Designing a nanobody against a fibronectin type-III domain-containing protein

Target, the fibronectin type-III domain-containing protein of Caldanaerobacter subterraneus subsp. tengcongensis: MTVPDEPVGFWVESIPGNDHTLLLTWSETKGAKYYEIYLVSDSTYKFIASTDKLEYYVTNLSPNTKYTFALIAVNELGPSNFVTASSTTDRGGHHHHHH

Starting nanobody, numbered sequentially along the chain: QVQLQESGGGLVMTGGSLRLSCAVSGRADYIKAYAWFRQAPGKEREFVSGMDSDDGTTYSADSVKDRFTISRDKTKNTVYLQMNSLKPEDTAVYYCAASYLYGSNSIYEEDLYSYWGQGTQVTVSS

A model of the two together, with the target as the first chain:
């Protein structure tokens, strides 16, 4: 028995009309019992949540802001290597289109 | 899953010493950061001391610098907080915390840590 495989299919999506939330999704990871999600910036990590599901909504974010997250899979033996993914929250207020 | 259990709290006189222990169950080899936090009644939980488990670098809040020392015994999977020259303002519940991730600027932040013990009470009397 080994630590879980590194997660794959980790994706972060903006939610149209919701400028304070991002949706994280990933694939089922061999060996995982649960997952840990961290917010990443410049050599810092902030723990967001643990979940046994394959998706998570991160709320209370600032509008029009890029966020990077780290995901690890965890079992009784320990963590996988982490993977990262990023997205930008929807724009707050109004925005302009250029054509 | 990592579990943390603190022990060694109790009643001690001003100027006394106390050593807290944090037993780490599960595989500690992957933990990158350990810390002690404390919470006094009516106050927010605050950082006391922390450690990069890879290179052994330690960090301490100014209020406990030179009095408190974090250390780790890898063979016993135990983290310690040696507290010397105790003052009444050190009275608090002390929590051990751990994370699989480390960032030098985040070691001080409660939000880095995903694993927490239940706490042990330290009471310093006059």
């Amino acid at each position: 028995m080994t630590v879980p495989d590194e997660p794959v299919g980790f994706w972060v999506e903006s939610i149209p009309g919701n400028d304070h939330t991002l949706l994280l999704t990933w694939s089922e990871t061999k060996g995982a019992k649960y997952y840990e999600i961290y917010l990443v910036s410049d050599s810092t990590y902030k723990f967001i949540a643990s979940t046994d599901k394959l998706e998570y909504y991160v709320t209370n974010l600032s509008p029009n802001t890029k966020y990077t997250f780290a995901l690890i899979a965890v079992n009784e033996l320990g963590p996988s290597n982490f993977v990262t993914a990023s997205s930008t929250t929807d724009r707050g207020g109004h925005h302009h289109h250029h054509h | 899953q990592v579990q943390l259990q603190e022990s060694g709290g109790g009643l001690v006189m001003t100027g006394g010493s106390l050593r807290l222990s944090c037993a780490v169950s599960g595989r500690a080899d992957y933990i990158k950061a350990y810390a002690w936090f404390r919470q006094a009644p009516g106050k927010e939980r605050e950082f006391v001391s922390g450690m990069d488990s890879d290179d052994g670098t330690t960090y301490s809040a100014d209020s406990v610098k030179d009095r408190f020392t974090i250390s780790r015994d890898k063979t016993k999977n135990t983290v310690y907080l040696q507290m010397n020259s105790l003052k009444p303002e050190d009275t608090a519940v002390y929590y051990c915390a751990a994370s699989y991730l480390y960032g030098s600027n985040s070691i001080y932040e409660e939000d880095l840590y995903s694993y927490w013990g239940q706490g042990t009470q330290v009471t310093v009397s006059s």

All structures and outcomes here are computed predictions, and none has been tested by experiment.

1. What does the swap Y30R do in the binder's CDR1? Result: It comes out behind the starting design in the prediction. Y30 rests against the target's V3 and P79, whereas the arginine variant has no reliable modelled placement. A flat ring probably suits this nonpolar loop surface better than a flexible, charged chain.

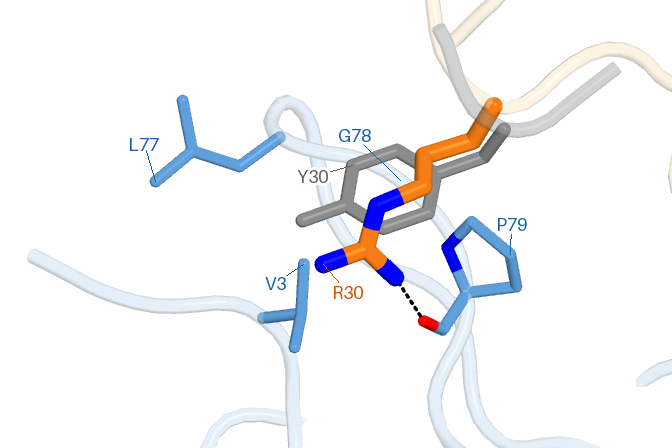
Y30R near target V3, L77, G78 and P79, with the old side chain in gray, the new one in orange and target residues in blue. These views use one predicted model apiece and draw its polar contacts as dashes; the description keeps to bonds found in a majority of the models.

2. How does N105T fare in CDR3? Result: The prediction is about level, so the swap is not kept. N105 only grazes the target's S43 and T44. Threonine sits more firmly against T44, and binder Y30 picks up target G78, but the added contact brings no clear benefit.

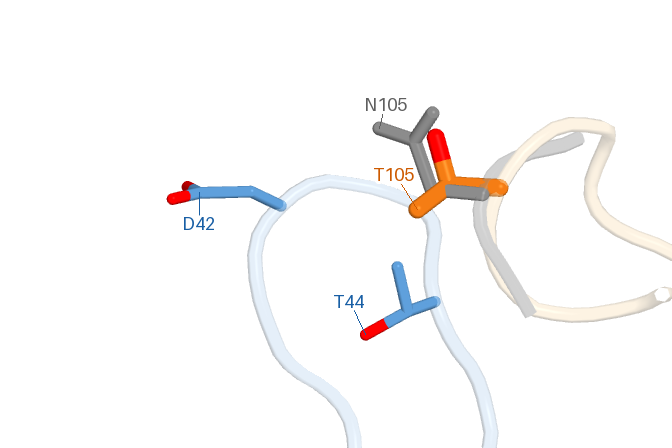
N105T beside target D42 and T44.

3. What about Y30F in CDR1 with S106H in CDR3? Result: The pair comes out far behind, and the starting design stays. Y30 lies against target V3 and P79, and S106 against T44, but the variant's binding position is uncertain. The lost tyrosine hydroxyl or the bulkier histidine could be responsible.

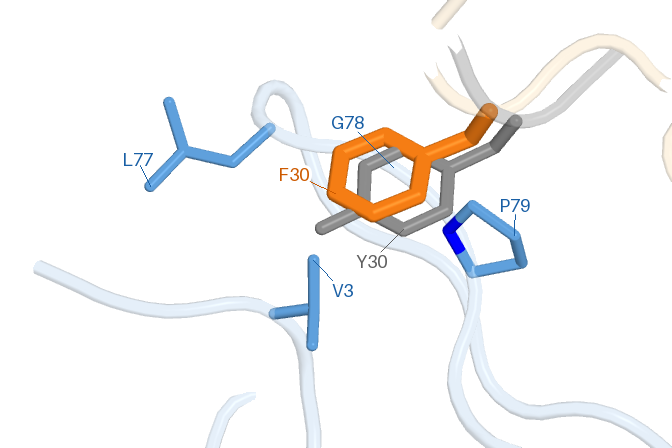
Y30F near target V3, L77, G78 and P79.

4. How do Y100F, D111Q and Y113V do together in CDR3? Result: The prediction puts them far behind, with no dependable pose. Y100 covers target E36, I72, V74 and P79. D111 lies against K46 and forms a backbone hydrogen bond with F47, which Y113 just brushes. Removing a negative charge beside the target's lysine may hurt, though the swaps cannot be judged separately.

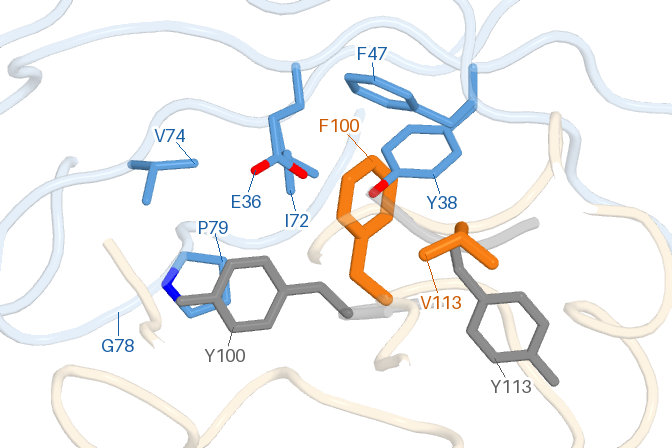
Y100F and Y113V laid onto the earlier design's pose, near target E36, F47, I72, V74 and P79.

5. What happens with S114T in CDR3? Result: It comes out behind in the prediction. S114 hydrogen-bonds to target Y38 and nestles against F47, while the threonine variant cannot be placed with confidence. Threonine keeps the hydroxyl but adds a methyl branch, which suggests there is little spare room beside these rings.

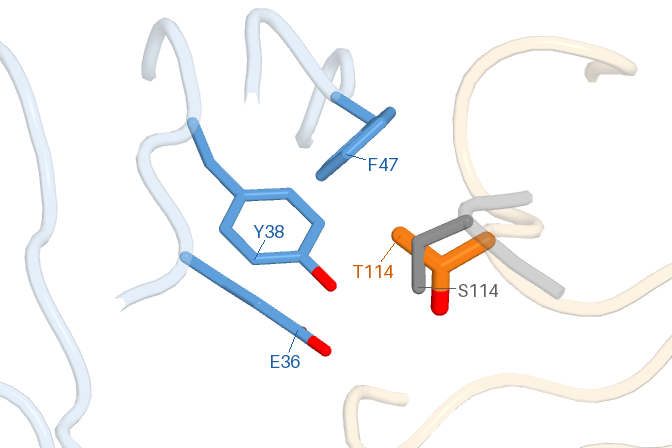
S114T beside target E36, Y38 and F47.

6. Where do the CDR3 swaps L101W and S106A leave the design? Result: Far behind in the prediction, without a settled pose. L101 fits among the target's aromatic Y38, Y45 and F82, and S106 meets T44. Tryptophan may be too large for the leucine's space, but the loss of the serine hydroxyl could also matter.

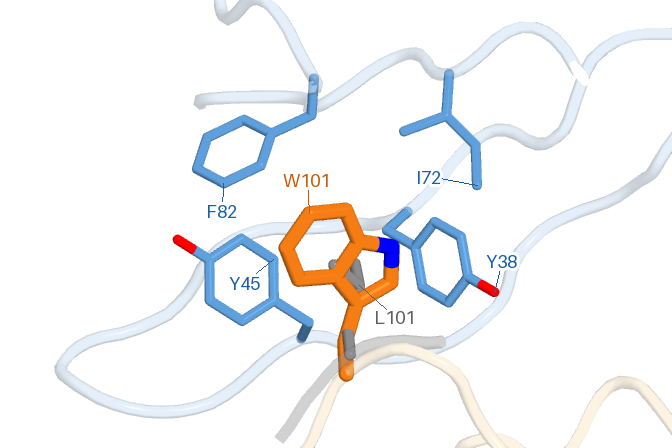
L101W among target Y38, Y45, I72 and F82.

7. What does Y100L do on its own? Result: This design comes out behind and is dropped. The tyrosine spans target E36, I72, V74 and P79, and with leucine the modelled complex becomes uncertain. Hydrophobic character alone seems insufficient, as leucine lacks tyrosine's reach, flat face and hydroxyl.

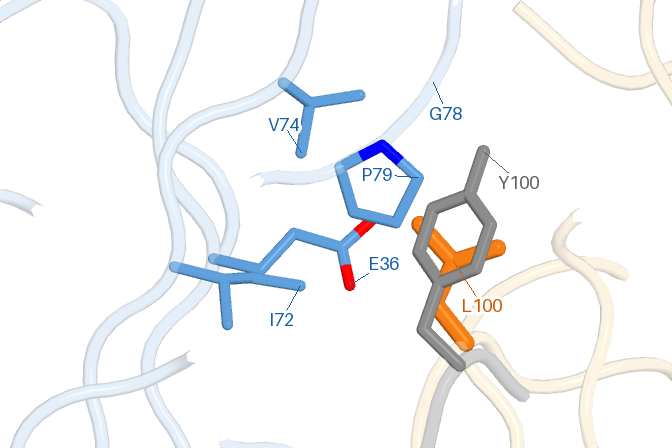
Y100L near target E36, I72, V74 and P79.

8. How do Y102A and S114A fare in CDR3? Result: They come out far ahead in the prediction, and both join the best design so far. Position 102 only skims target Y45, before and after. A114 stays against target F47 but gives up serine's hydrogen bond to Y38, so that bond is dispensable here. A small nonpolar group may suit these aromatic neighbours, which fits the setback with threonine, but neither alanine is tested alone.

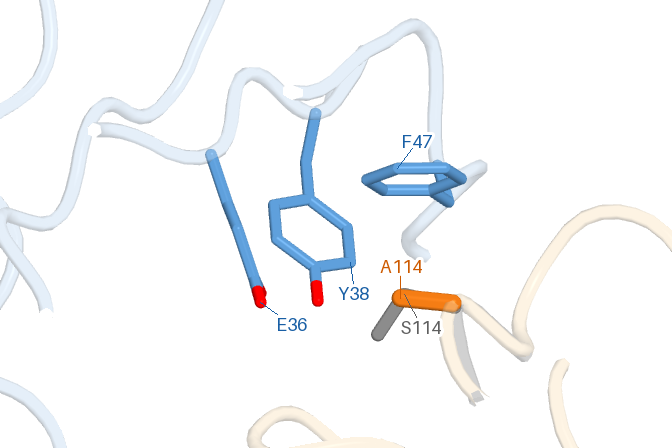
S114A beside target E36, Y38 and F47.

9. What follows from L101F, S106Y and L112M in CDR3? Result: The trio lands far behind the best design so far, and its placement is unreliable. L101 sits among target Y38, Y45 and F82, S106 by T44, and L112 against Y45. New rings at 101 and 106 could crowd this stretch, although methionine's part is unknown.

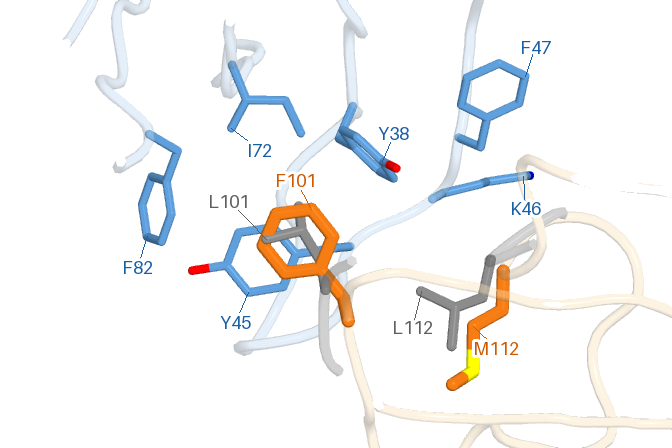
L101F and L112M near target Y38, Y45, F47 and F82.

10. What about Y100D, Y113A and Y115R, all in CDR3? Result: They come out far behind, with no trustworthy pose. Y100 covers the target patch around I72 and V74, Y113 brushes F47, and Y115 hydrogen-bonds to Y34 and E36. Aspartate brings charge to a largely nonpolar patch, and arginine may not reproduce the geometry of Y115's bonds. Either could contribute.

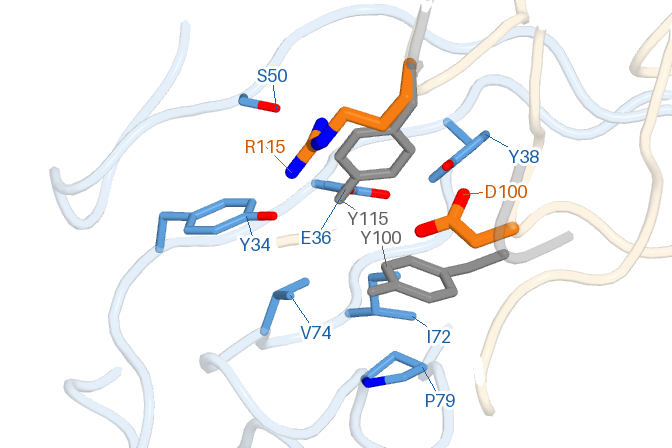
Y100D and Y115R laid onto the earlier design's pose, near target Y34, E36, I72, V74 and P79.

11. What does L112F do in CDR3? Result: It comes out ahead in the prediction and is carried forward. Like leucine, phenylalanine lies against target Y45, and ring-to-ring contact plausibly improves the fit. Other contacts shift too. Binder S106 trades its contact with T44 for a hydrogen bond to the Y45 backbone, Y30 gains target L77 and G78, and L101 loses target F82.

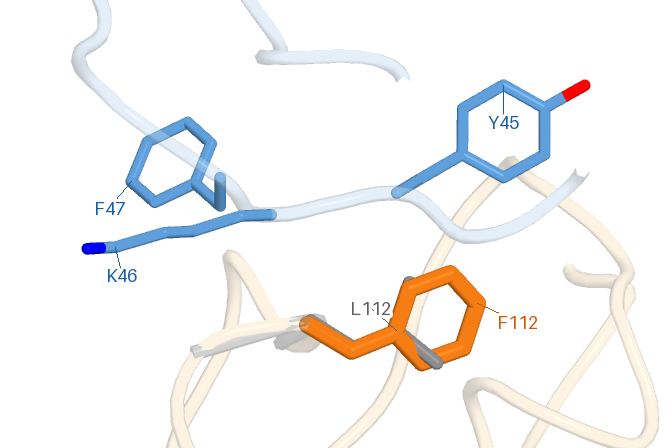
L112F beside target Y45, K46 and F47.

12. How does Y30I in CDR1 fare with Y100V and N105R in CDR3? Result: The prediction leaves this variant far behind and cannot position it reliably. Y30 now covers target V3 and L77 through P79, Y100 covers I72, V74 and P79, and N105 grazes T44. Shorter, branched side chains probably cover less than the tyrosines do, though the arginine may share the blame.

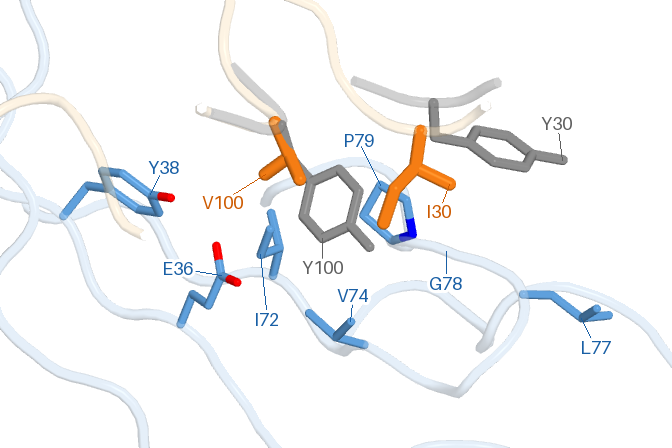
Y30I and Y100V laid onto the earlier design's pose, near target V3, I72, V74, L77 and P79.

13. What happens when D111S is paired with Y113A? Result: The pair falls far behind in the prediction, and the pose is in doubt. In the best design so far, D111 forms a salt bridge with target K46 as well as its backbone bond to F47. Serine cannot supply that charge. Y113 hardly meets F47, but its ring might support the binder's own loop, so the cause remains open.

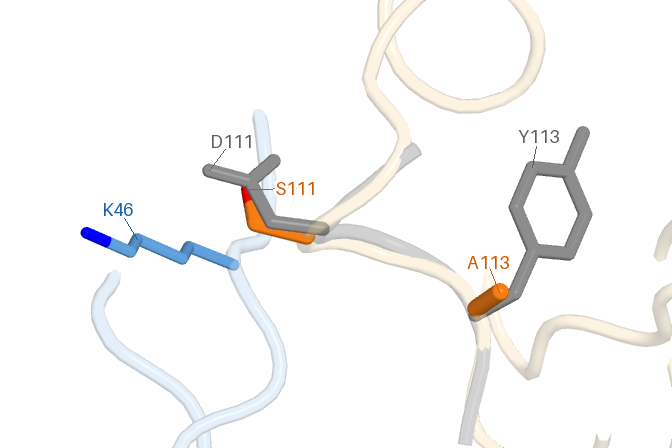
D111S and Y113A laid onto the earlier design's pose, with target K46.

14. How do Y100D, S106M and Y113D do together? Result: They come out far behind, with no convincing placement. Y100's ring against target I72, V74 and P79 gives way to a charge, as does Y113's at the edge of F47. Methionine has no hydroxyl to offer where S106 bonds to the target's Y45 backbone. Any of these could be costly.

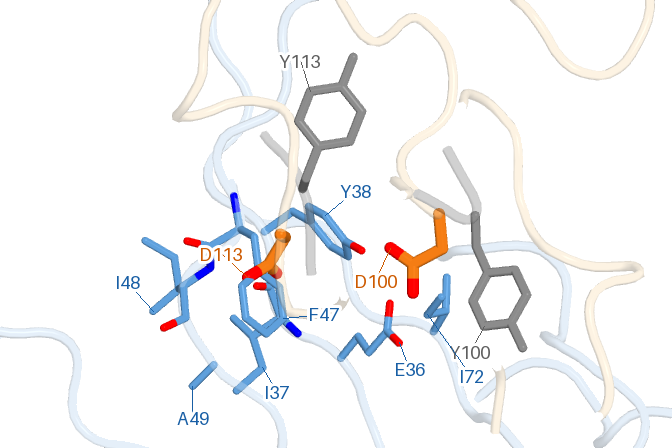
Y100D and Y113D laid onto the earlier design's pose, near target E36, Y38, F47 and I72.

15. What comes of Y100F, D111F and A114L? Result: This combination is far behind in the prediction, and its pose is unresolved. Position 100 loses its hydroxyl near target I72, V74 and P79, position 111 loses the charge that pairs with K46, and position 114 grows beside F47. Crowding at 114 would agree with round 5, but is not isolated here.

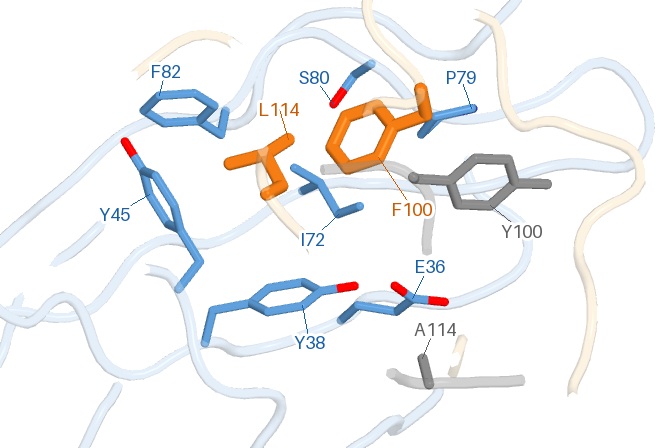
Y100F and A114L near target E36, Y38, Y45, I72 and P79.

16. What about R27S in CDR1, T57S in CDR2 and S104V in CDR3? Result: Together they come out ahead, and all three enter the best design so far. Serine at 27 touches target L77, as arginine does, while positions 57 and 104 make no lasting target contact before or after. Binder L101 regains target F82. The contacts do not reveal which swap helps or why.

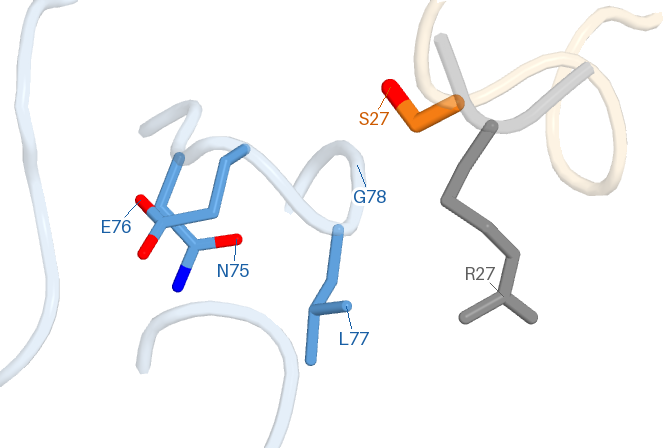
R27S beside target N75, E76, L77 and G78.

17. How do the CDR3 swaps S99E, Y100I and Y115F fare? Result: The prediction places them far behind, with an uncertain pose. S99 just reaches target Y38, and glutamate adds bulk and charge there. Isoleucine removes the ring over target I72, V74 and P79, and phenylalanine lacks the hydroxyl for Y115's bonds to Y34 and E36. Their separate effects are unknown.

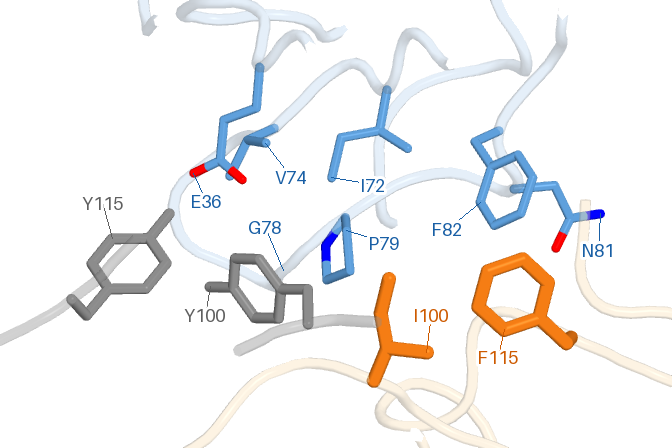
Y100I and Y115F near target E36, I72, V74 and P79.

18. What do S99G and Y100P do? Result: They come out far behind, and the variant finds no reliable position. Besides changing the light touch on target Y38, the pair removes the ring that covers I72, V74 and P79. Flexible glycine next to rigid proline may also reshape CDR3.

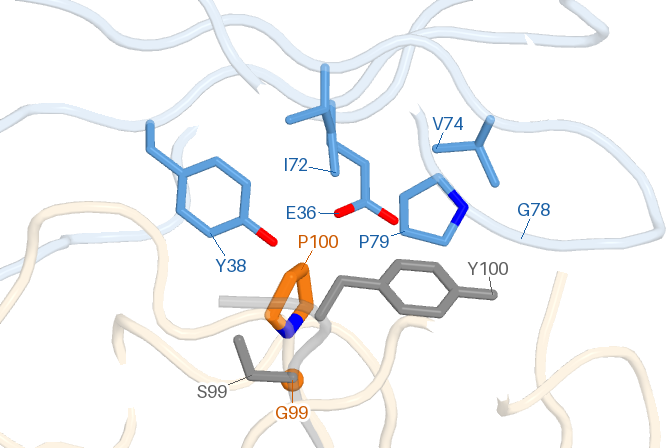
S99G and Y100P laid onto the earlier design's pose, near target Y38, I72, V74 and P79.

19. What does Y115N do on its own? Result: It comes out far behind in the prediction and is not kept. Y115 lies against target E36 and hydrogen-bonds to both it and Y34, whereas asparagine makes only glancing contact with E36. Although polar, asparagine is probably too short to reach the same partners.

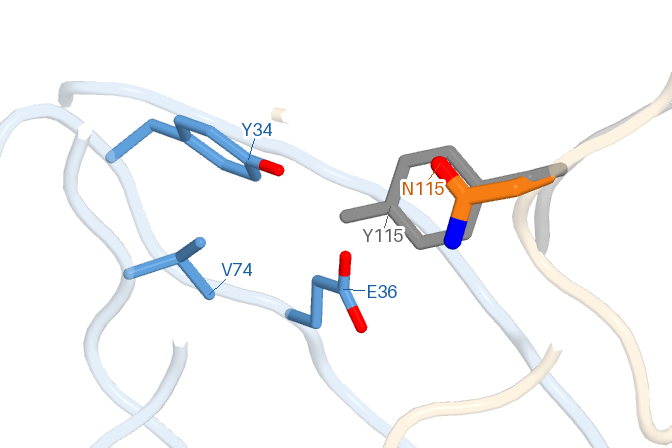
Y115N beside target Y34, E36 and V74.

The best design overall is the one from round 16, carrying R27S, T57S, Y102A, S104V, L112F and S114A. It comes out far ahead of the start, with a confidently predicted interface.

Its sequence: QVQLQESGGGLVMTGGSLRLSCAVSGSADYIKAYAWFRQAPGKEREFVSGMDSDDGSTYSADSVKDRFTISRDKTKNTVYLQMNSLKPEDTAVYYCAASYLAGVNSIYEEDFYAYWGQGTQVTVSS

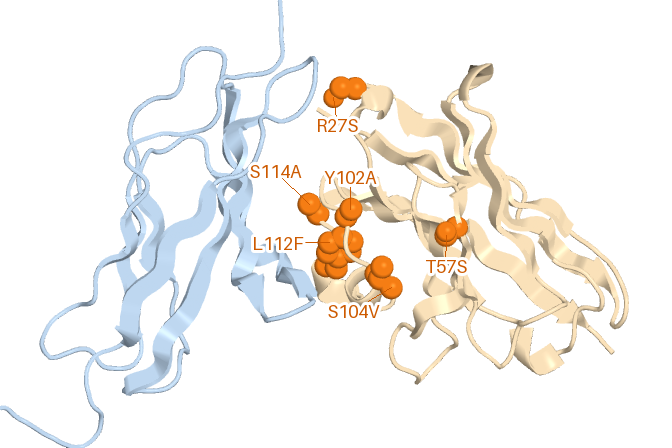
The whole final complex, with the target in pale blue, the binder in pale orange and side chains that differ from the start as orange spheres.

What does this target want from a binder? The predictions favor an interface carried mainly by CDR3. They favor tyrosine at binder position 100 over the target's I72, V74 and P79, and tyrosine at 115 to hydrogen-bond with Y34 and E36. In CDR1, Y30 covers target V3 and the L77 to P79 loop. Around the target's aromatic Y38, Y45, F47 and F82, the preferred binder residues are leucine at 101, phenylalanine at 112 and a small side chain such as alanine at 114.

Polar contacts complete the modelled fit: binder D111 pairs with target K46 and the F47 backbone, S106 bonds to the Y45 backbone, and N105 bonds to S43, though threonine at 105 does about as well when tried. The support for L101, S106, D111 and A114 is less direct, since it comes from combined swaps.

The predictions argue against arginine at 30, leucine at 100, threonine at 114 and asparagine at 115. More tentatively, they disfavor any replacement of Y100, large rings at 101 or 106, and removing the negative charge at 111.